# Antibody variants against ubiquitin-like protein 3

Target, ubiquitin-like protein 3: MTTQRDLDMVHLRLILVSGKTQDFTFSPNDSATDIAKHVFDNWPAGWEEEQVSSPSILRLIFQGRFLHGNVTLGALKLPPGRTTVMHLVARETLPEPNSHDEQTLTPPEPRW

Starting Fv, numbered sequentially along each chain: VH: QVQLVQSGAEVKKPGASVKVSCKASGYTFSSDIIHWVRQAPGQGLEWMGWIFPNAGIKNYAQKVQGRVTMTADTSTSTAYMDLRSLRSDDTAVYYCARELYEGVMAVWGQGTTVTVSS VL: DIVMTQTPLSLSVTPGQPASISCKSSQSLDDGFGVIDLYWYLQKPGQPPQLLIYEVSNRFSGVPDRFSGSGSGTDFTLKISRVEAEDVGIYYCMQETHTPPTFGQGTKVEIK

Predicted starting complex, target first:
């Protein structure tokens, strides 16, 4: 039985730096972080050389920018019924500049 | 100390090309986005594009699309911006800037003055 | 492209007095889950721009707490509670919510 939610699913084609591609289907409620985790947990056959150590390294690029982790597919207003292409790249996530994270990168001091 | 050090000033004629370098030190070069931003004399800031050195992925401003090439050499931790078919309105100071966190251009080079005159 | 309009374009302030700079965008910058990519930069004379505020209201590391940012939608404000001589320069707002990133035209702040 097909539900209305099945008809509202988002189809993504993810492209690696290597040029490899894989199609995935996601809910409009899935965030960029959810997508990264899903791909990490369901790593495609043939992508062994591109394997990463954690899902937090995986980032999405769409329309010339990195997507923030909390952005949902629904917020992007994607054309219904069409496959949307995004780059999937490895980028280490740096802590937000004012965070309490134990792993710190010291930014240059402003000139004050 | 994280630094971006840019190549020196250039004087060019219309129709020529210029290649500005931006050498990074004090961090892992390939893991961050490098932006290029220019500023014409007495004017505001204009974004030109970015490169993700790790992946070689690029995005250029429409105004310079077709005339600009941004590259990176990870072995020397150096980003480059090549602007071709120069015009007088390309006269500007050209900055590279490192994106530290999700759009946060926190580290800027000292700027490279490019003068295009006949 | 998103037009960022700053007012005033020039501001002359008595030391120790407050200053306020307005930045208006031609479209809403509220895309996604409340992450607004609105930034404030200061360019001191003869220097490259320096980051003051990221994501509307977050002070960058080392920025004095006399600087504060606020706003939503299309209307954003930078406030300096007590202007000091070292605050002289040109202030720019910048948005990255929409591609391409665009800057306001700048507000020159001087000491009278």
């Amino acid at each position: 039985m097909t539900t209305q939610r099945d008809l509202d699913m988002v189809h993504l084609r993810l492209i690696l730096v290597s040029g490899k591609t894989q199609d995935f289907t996601f809910s409009p409620n899935d965030s960029a972080t959810d997508i990264a985790k899903h791909v990490f947990d369901n790593w495609p056959a043939g992508w062994e050389e591109e394997q990463v150590s954690s899902p937090s390294i995986l980032r999405l690029i769409f329309q010339g920018r990195f997507l923030h982790g909390n952005v949902t597919l629904g917020a992007l207003k994607l054309p219904p019924g069409r496959t949307t292409v995004m780059h999937l790249v490895a980028r280490e996530t740096l802590p937000e500049p004012n965070s309490h994270d134990e792993q710190t990168l010291t930014p240059p001091e402003p000139r004050w | 100390q994280v630094q971006l050090v840019q190549s020196g000033a250039e004087v060019k004629k219309p129709g020529a090309s210029v290649k500005v370098s931006c050498k990074a030190s004090g961090y892992t070069f390939s893991s961050d986005i490098i932006h290029w931003v220019r500023q014409a004399p007495g004017q505001g800031l204009e974004w030109m594009g970015w490169i993700f050195p790790n992946a070689g992925i690029k995005n250029y401003a429409q105004k310079v699309q077709g005339r600009v090439t941004m590259t990176a050499d990870t072995s020397t931790s150096t980003a480059y911006m090549d602007l071709r078919s120069l015009r007088s309105d390309d006269t500007a100071v050209y900055y590279c800037a490192r994106e530290l966190y999700e759009g946060v251009m926190a580290v800027w080079g000292q700027g490279t003055t490019v003068t295009v005159s006949s | 492209d998103i037009v960022m309009t700053q007012t005033p374009l020039s501001l002359s302030v008595t030391p120790g007095q407050p200053a306020s700079i307005s930045c208006k965008s031609s479209q809403s910058l509220d895309d996604g889950f409340g992450v607004i990519d609105l930034y404030w930069y200061l360019q001191k004379p003869g220097q490259p721009p320096q980051l003051l505020i990221y994501e509307v209201s977050n002070r960058f590391s080392g920025v004095p707490d006399r600087f504060s940012g606020s706003g939503s939608g299309t209307d954003f404000t930078l406030k300096i509670s007590r202007v000091e001589a070292e605050d002289v320069g040109i202030y720019y707002c910048m948005q990255e919510t929409h591609t391409p990133p665009t800057f306001g035209q700048g507000t020159k702040v001087e000491i009278k």

Every structure and binding outcome here was predicted computationally, not measured.

## Heavy CDR1 and CDR3

When heavy Ser31Gln + light Thr97Asp was modelled, it came out about level with the starting design, which remained the current lead. Heavy Ser31 had only grazed target Arg91, whereas glutamine packed and hydrogen-bonded with target Arg91 and Glu92, without a net gain for the pair. Light position 97 kept its hydrogen bond to target Arg65, made through its own backbone.

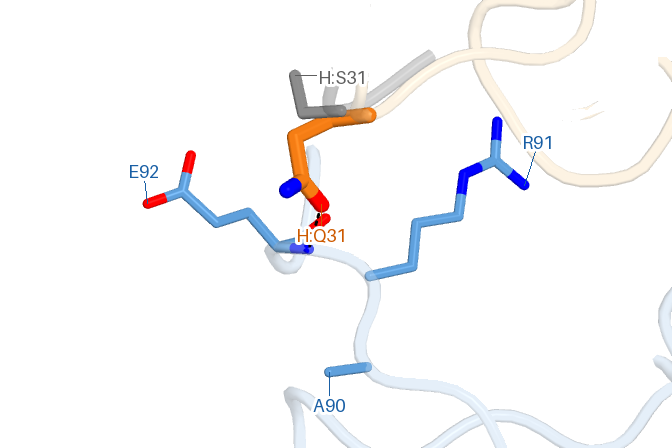
Heavy Ser31Gln, with the old side chain gray, the new one orange, and target Ala90, Arg91 and Glu92 blue. Throughout, dashed lines are the polar contacts of just the one model drawn; the discussion ignores those that don't recur across predictions.

Heavy Leu100Met: essentially no change in predicted binding, so it was set aside. Leucine had rested against target Leu94 and methionine hardly reached it, suggesting that this hydrophobic contact mattered little.

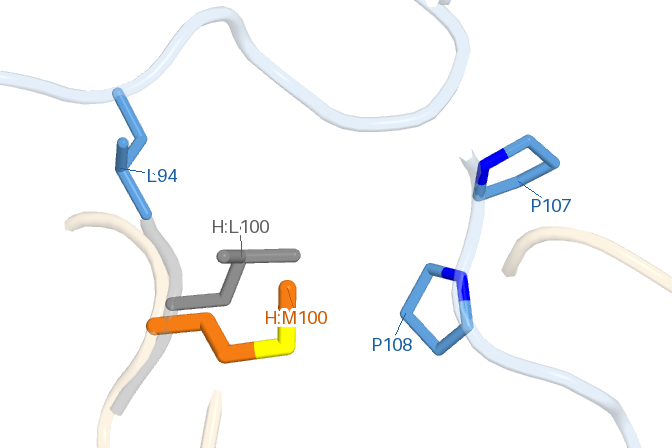
Heavy Leu100Met with target Leu94, Pro107 and Pro108.

Following heavy Glu99Tyr + light Arg59Tyr, the antibody was predicted to bind far less tightly, and both substitutions were dropped. Heavy Glu99 had formed a salt bridge with target Arg91, and the light Arg59 backbone had hydrogen-bonded to target Asn98. Losing the charge pair was a plausible cause, but the variant could not be placed reliably on the target.

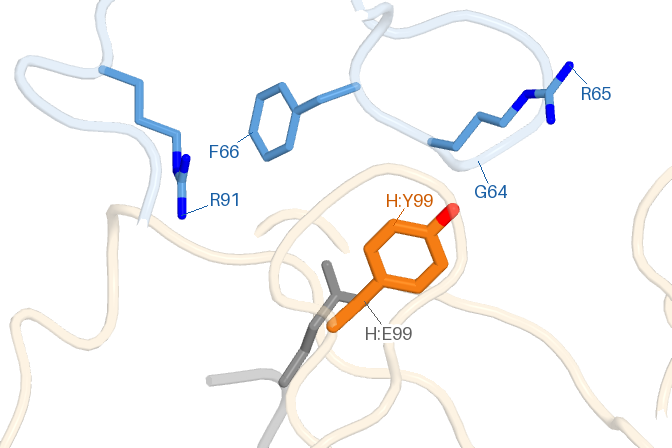
Heavy Glu99Tyr with target Arg65, Phe66 and Arg91.

## The light chain around target Arg65

The light Pro101Phe form gripped the target more tightly in the model and became the current lead. Proline had made no consistent contact, while phenylalanine brushed target Gly64 and Arg65. Light Thr99 also settled against target Gly64, although heavy Asn59 lost its hydrogen bond there. With so little direct contact, the benefit may have come from local repacking.

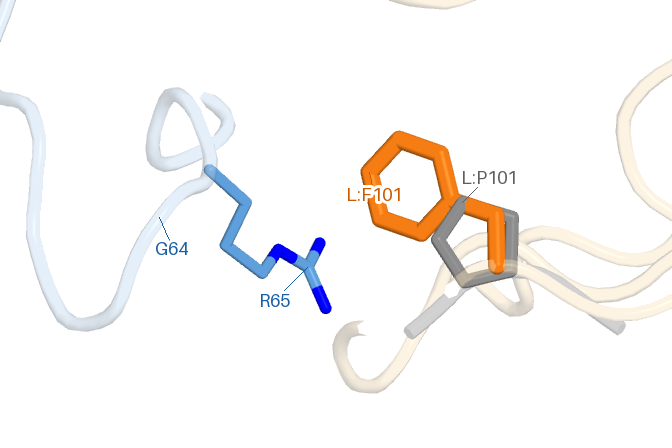
Light Pro101Phe with target Gly64 and Arg65.

Heavy Ile33Val + light Phe33Gly left predicted affinity higher, and both were carried forward. Heavy Val33 kept isoleucine's contact with target Phe66 but gave up target Arg91. Light Phe33 had lain against target Val71, Ala75 and Leu76, whereas glycine only skimmed target Asn70 and Val71. The pose shifted, and light Asp31 gained a salt bridge to target Arg65. Removing bulk perhaps let those charges meet, though neither substitution was tested alone.

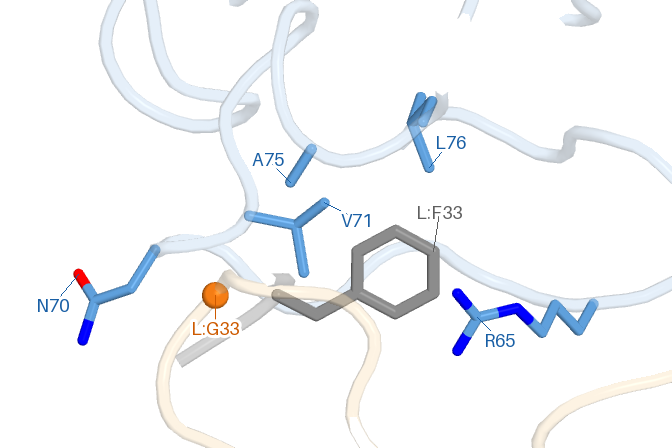
Light Phe33Gly with target Arg65, Asn70, Val71, Ala75 and Leu76.

## Heavy CDR3 and the light-chain loops

For heavy Tyr101Leu, the predicted call was reduced binding, so tyrosine stayed. Its ring had met target Pro95 and Glu96, and it had hydrogen-bonded to the latter. Leucine contacted target Leu94 instead, and heavy Val104 reached target Pro97. Because the pose also moved, the decline could not be pinned on the missing tyrosine contacts.

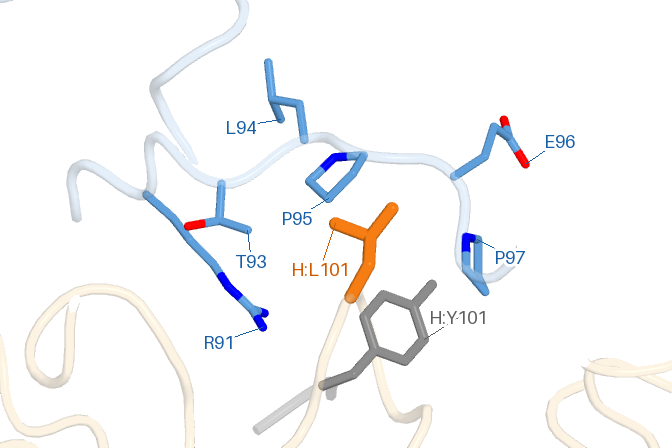
Heavy Tyr101Leu with target Leu94, Pro95, Glu96 and Pro97.

When light Ser61Val + light Phe101Tyr was modelled, it fell behind the current lead. Light Ser61 had lacked a stable partner, and valine merely grazed target Asn98 and Thr106. Light Phe101 by now packed against target Arg65, but tyrosine, in a shifted pose, only brushed target Gly64 and Arg65. Its added hydroxyl may have fitted poorly, though the valine could also have been responsible.

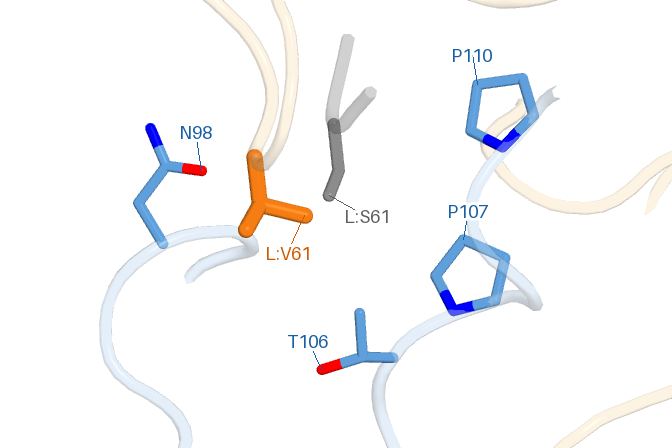
Light Ser61Val with target Asn98, Thr106, Pro107 and Pro110.

Heavy Glu99Trp: a far worse predicted binder, and it was discarded. Tryptophan replaced the salt bridge to target Arg91 with packing against that arginine and target Phe66. Heavy Ser31 lost its backbone hydrogen bond to the same arginine, and a new salt bridge from heavy Asp32 did not compensate. This single substitution suggested that aromatic bulk could not stand in for a well-placed carboxylate.

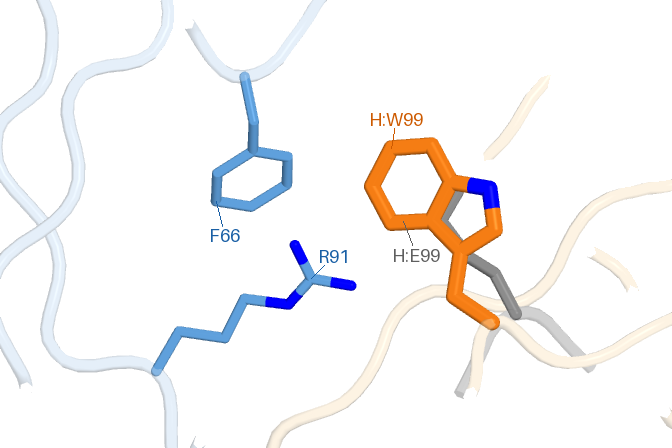
Heavy Glu99Trp with target Phe66 and Arg91.

Following light Asp37Tyr + light Phe60Leu, the antibody was expected to bind about as tightly as the current lead, which was retained. Light Asp37 had salt-bridged target Arg65 and hydrogen-bonded to target His68, while tyrosine packed and hydrogen-bonded with the arginine alone. In a shifted pose, light Leu60 met target Pro97, where phenylalanine had lacked steady contact, and light Tyr54 gained a hydrogen bond to target Glu96. These gains may have offset the lost charge pair.

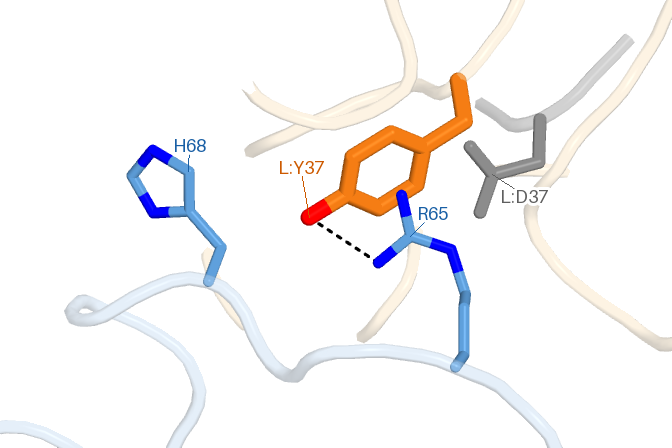
Light Asp37Tyr with target Arg65 and His68.

The heavy Tyr101Gly + light Glu96Ser form was predicted to grip about as tightly, and was not adopted. Glycine surrendered the contacts with target Pro95 and Glu96 and only skimmed target Arg91 and Leu94, while heavy Val104 picked up target Pro97. Light position 96 hardly reached target Arg65 either way. The tyrosine thus looked dispensable here, and the contacts did not explain why leucine had fared worse.

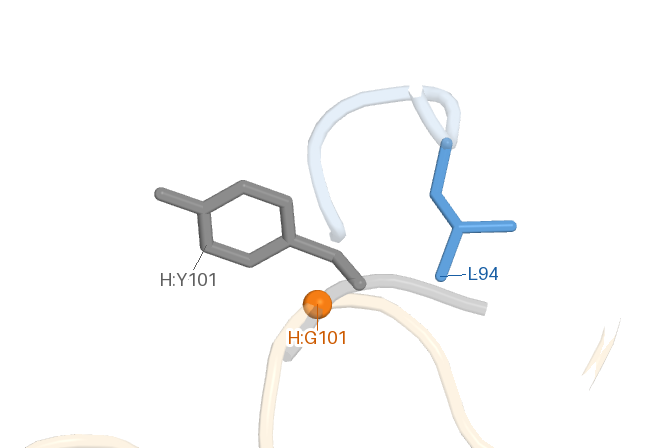
Heavy Tyr101Gly with target Leu94, the old binder overlaid on the new pose.

Heavy Leu100Val + light Val35Gln raised computed affinity, and this variant became the current lead. Heavy Leu100 had by then only grazed target Arg91 and Leu94, whereas valine made nonpolar contact with target Pro107. Light Gln35 lay against target His68, as valine had. Elsewhere, light Tyr54 gained packing with target Glu96, and light Glu86 with target Trp112. The benefit may have been spread across the interface, and neither substitution could be credited alone.

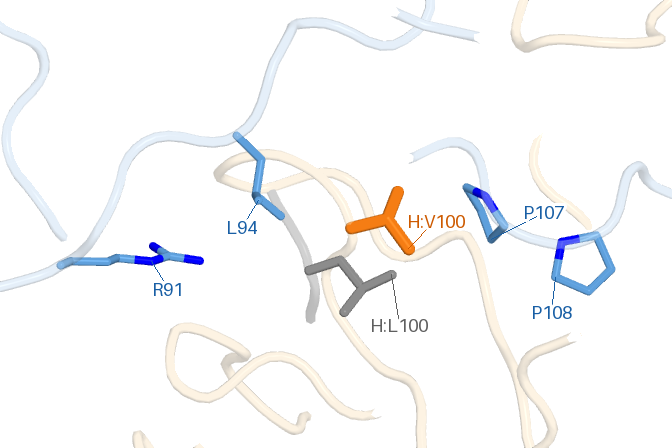
Heavy Leu100Val with target Arg91, Leu94, Pro107 and Pro108.

## The target's C-terminal stretch and the CDR1 loops

For light Ser61Leu + light Thr99Leu, the prediction was weaker binding, and neither was kept. In the current lead, light Ser61 hydrogen-bonded to target Glu109, and light Thr99 to the backbone of target Gln63. Both bonds vanished with the leucines, which lack hydroxyls. Light Leu61 just brushed target Pro97 and Asn98, while light Leu99 retained contact with target Gly64. Either substitution could have caused the decline.

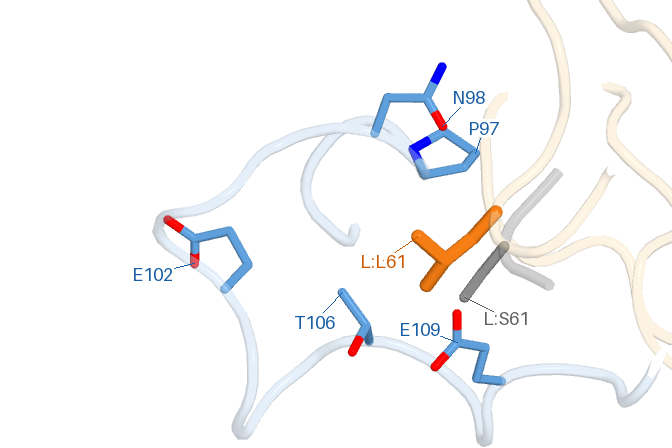
Light Ser61Leu with target Pro97, Asn98 and Glu109.

When heavy Val33Trp + light Gly32Phe was modelled, it came out far behind the current lead. Heavy Trp33 added target Ile61 and Arg65 to valine's contact with target Phe66. Light Phe32 pressed on target Arg65 and Leu76, where glycine had only grazed target Ala75. However, heavy Ser31 lost its hydrogen bonds to target Arg91 and Glu92, and light Asp31 left target Val71. The added bulk probably displaced useful neighbouring contacts.

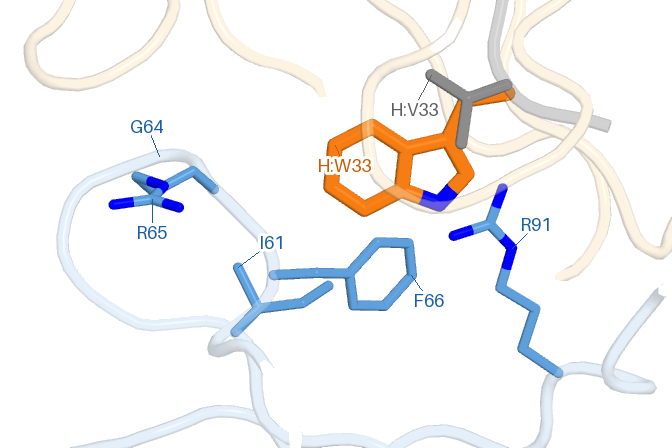
Heavy Val33Trp with target Ile61, Arg65, Phe66 and Arg91.

Heavy Val100Tyr: no real change in predicted binding, so valine stayed. Tyrosine exchanged target Pro107 for Leu94, and heavy Tyr27 took over the proline as the pose shifted. Light Leu52, Pro64 and Glu86 lost target Trp112 without an overall penalty, suggesting that this stretch could be accommodated in more than one way.

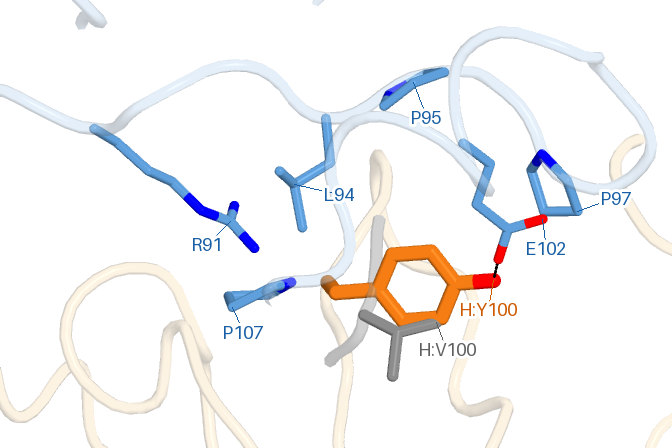
Heavy Val100Tyr with target Leu94, Pro97 and Pro107.

Following light Ser61Phe, binding was expected to stay about as tight, and the current lead was unchanged. Phenylalanine traded the hydrogen bond to target Glu109 for packing against target Pro108. Aromatic rings often sit well on proline, which may have evened the exchange.

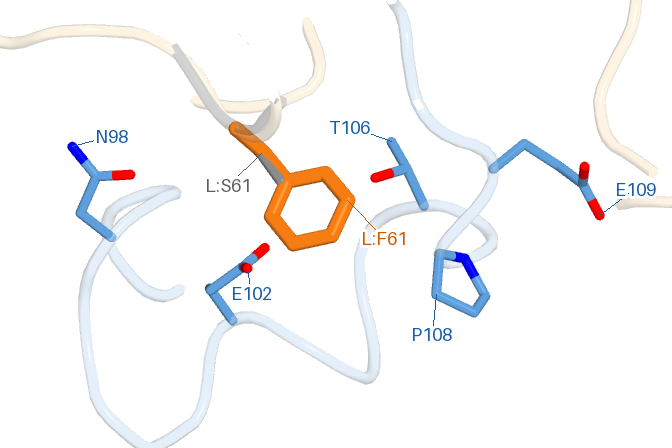
Light Ser61Phe with target Thr106, Pro108 and Glu109.

The heavy Ser31Glu + light Gln35Ala form gripped less tightly in the model and was dropped. Heavy Glu31 lost serine's hydrogen bonds to target Arg91 and Glu92 and lay against the latter, possibly bringing like charges together. Light Ala35 still contacted target His68, but light Asp31 lost target Val71, so either chain could have contributed.

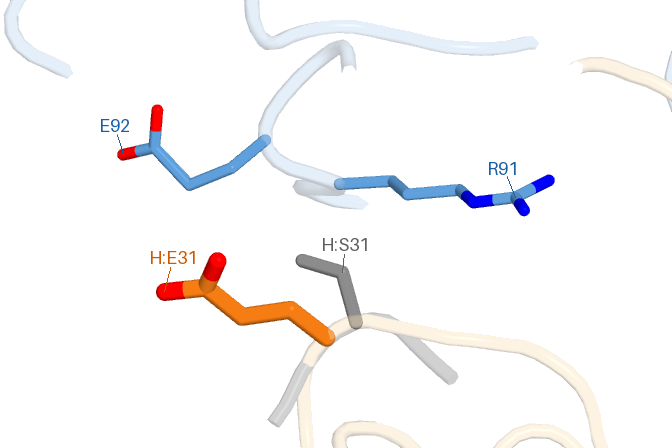
Heavy Ser31Glu with target Arg91 and Glu92.

## The whole interface

The best variant, predicted to bind far better than the start, carried heavy Ile33Val + heavy Leu100Val + light Phe33Gly + light Val35Gln + light Pro101Phe.

Its sequence: VH: QVQLVQSGAEVKKPGASVKVSCKASGYTFSSDVIHWVRQAPGQGLEWMGWIFPNAGIKNYAQKVQGRVTMTADTSTSTAYMDLRSLRSDDTAVYYCAREVYEGVMAVWGQGTTVTVSS VL: DIVMTQTPLSLSVTPGQPASISCKSSQSLDDGGGQIDLYWYLQKPGQPPQLLIYEVSNRFSGVPDRFSGSGSGTDFTLKISRVEAEDVGIYYCMQETHTPFTFGQGTKVEIK

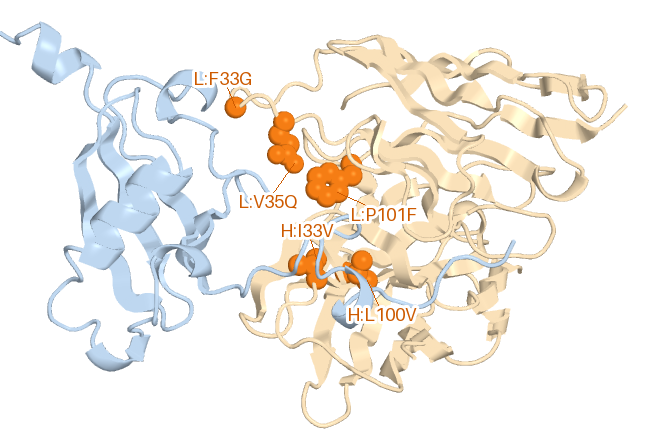
The final complex, with the target pale blue, the antibody pale orange and the substituted side chains as orange spheres.

The predictions favored acidic side chains facing the target's arginines, most clearly heavy Glu99 against target Arg91. Heavy Glu102 paired with target Arg59, and light Asp31 and Asp37 with target Arg65, although light Asp37 was replaceable in one paired variant.

Heavy Trp50, Phe52 and Ile57 covered the hydrophobic patch of target Ile61, Phe66 and Val89, while the light framework cradled target Trp112. None of these binder positions was varied, so their importance was inferred from contacts alone.

The models also favored phenylalanine at light 101 and, as pairs, heavy Val33 with light Gly33 and heavy Val100 with light Gln35. They supported retaining the small hydrogen-bonding residues heavy Ser31 and light Thr99, while heavy 100 tolerated several side chains. They argued against leucine at heavy 101 and, most strongly, against an aromatic at heavy 99 or large rings at heavy 33 and light 32 together.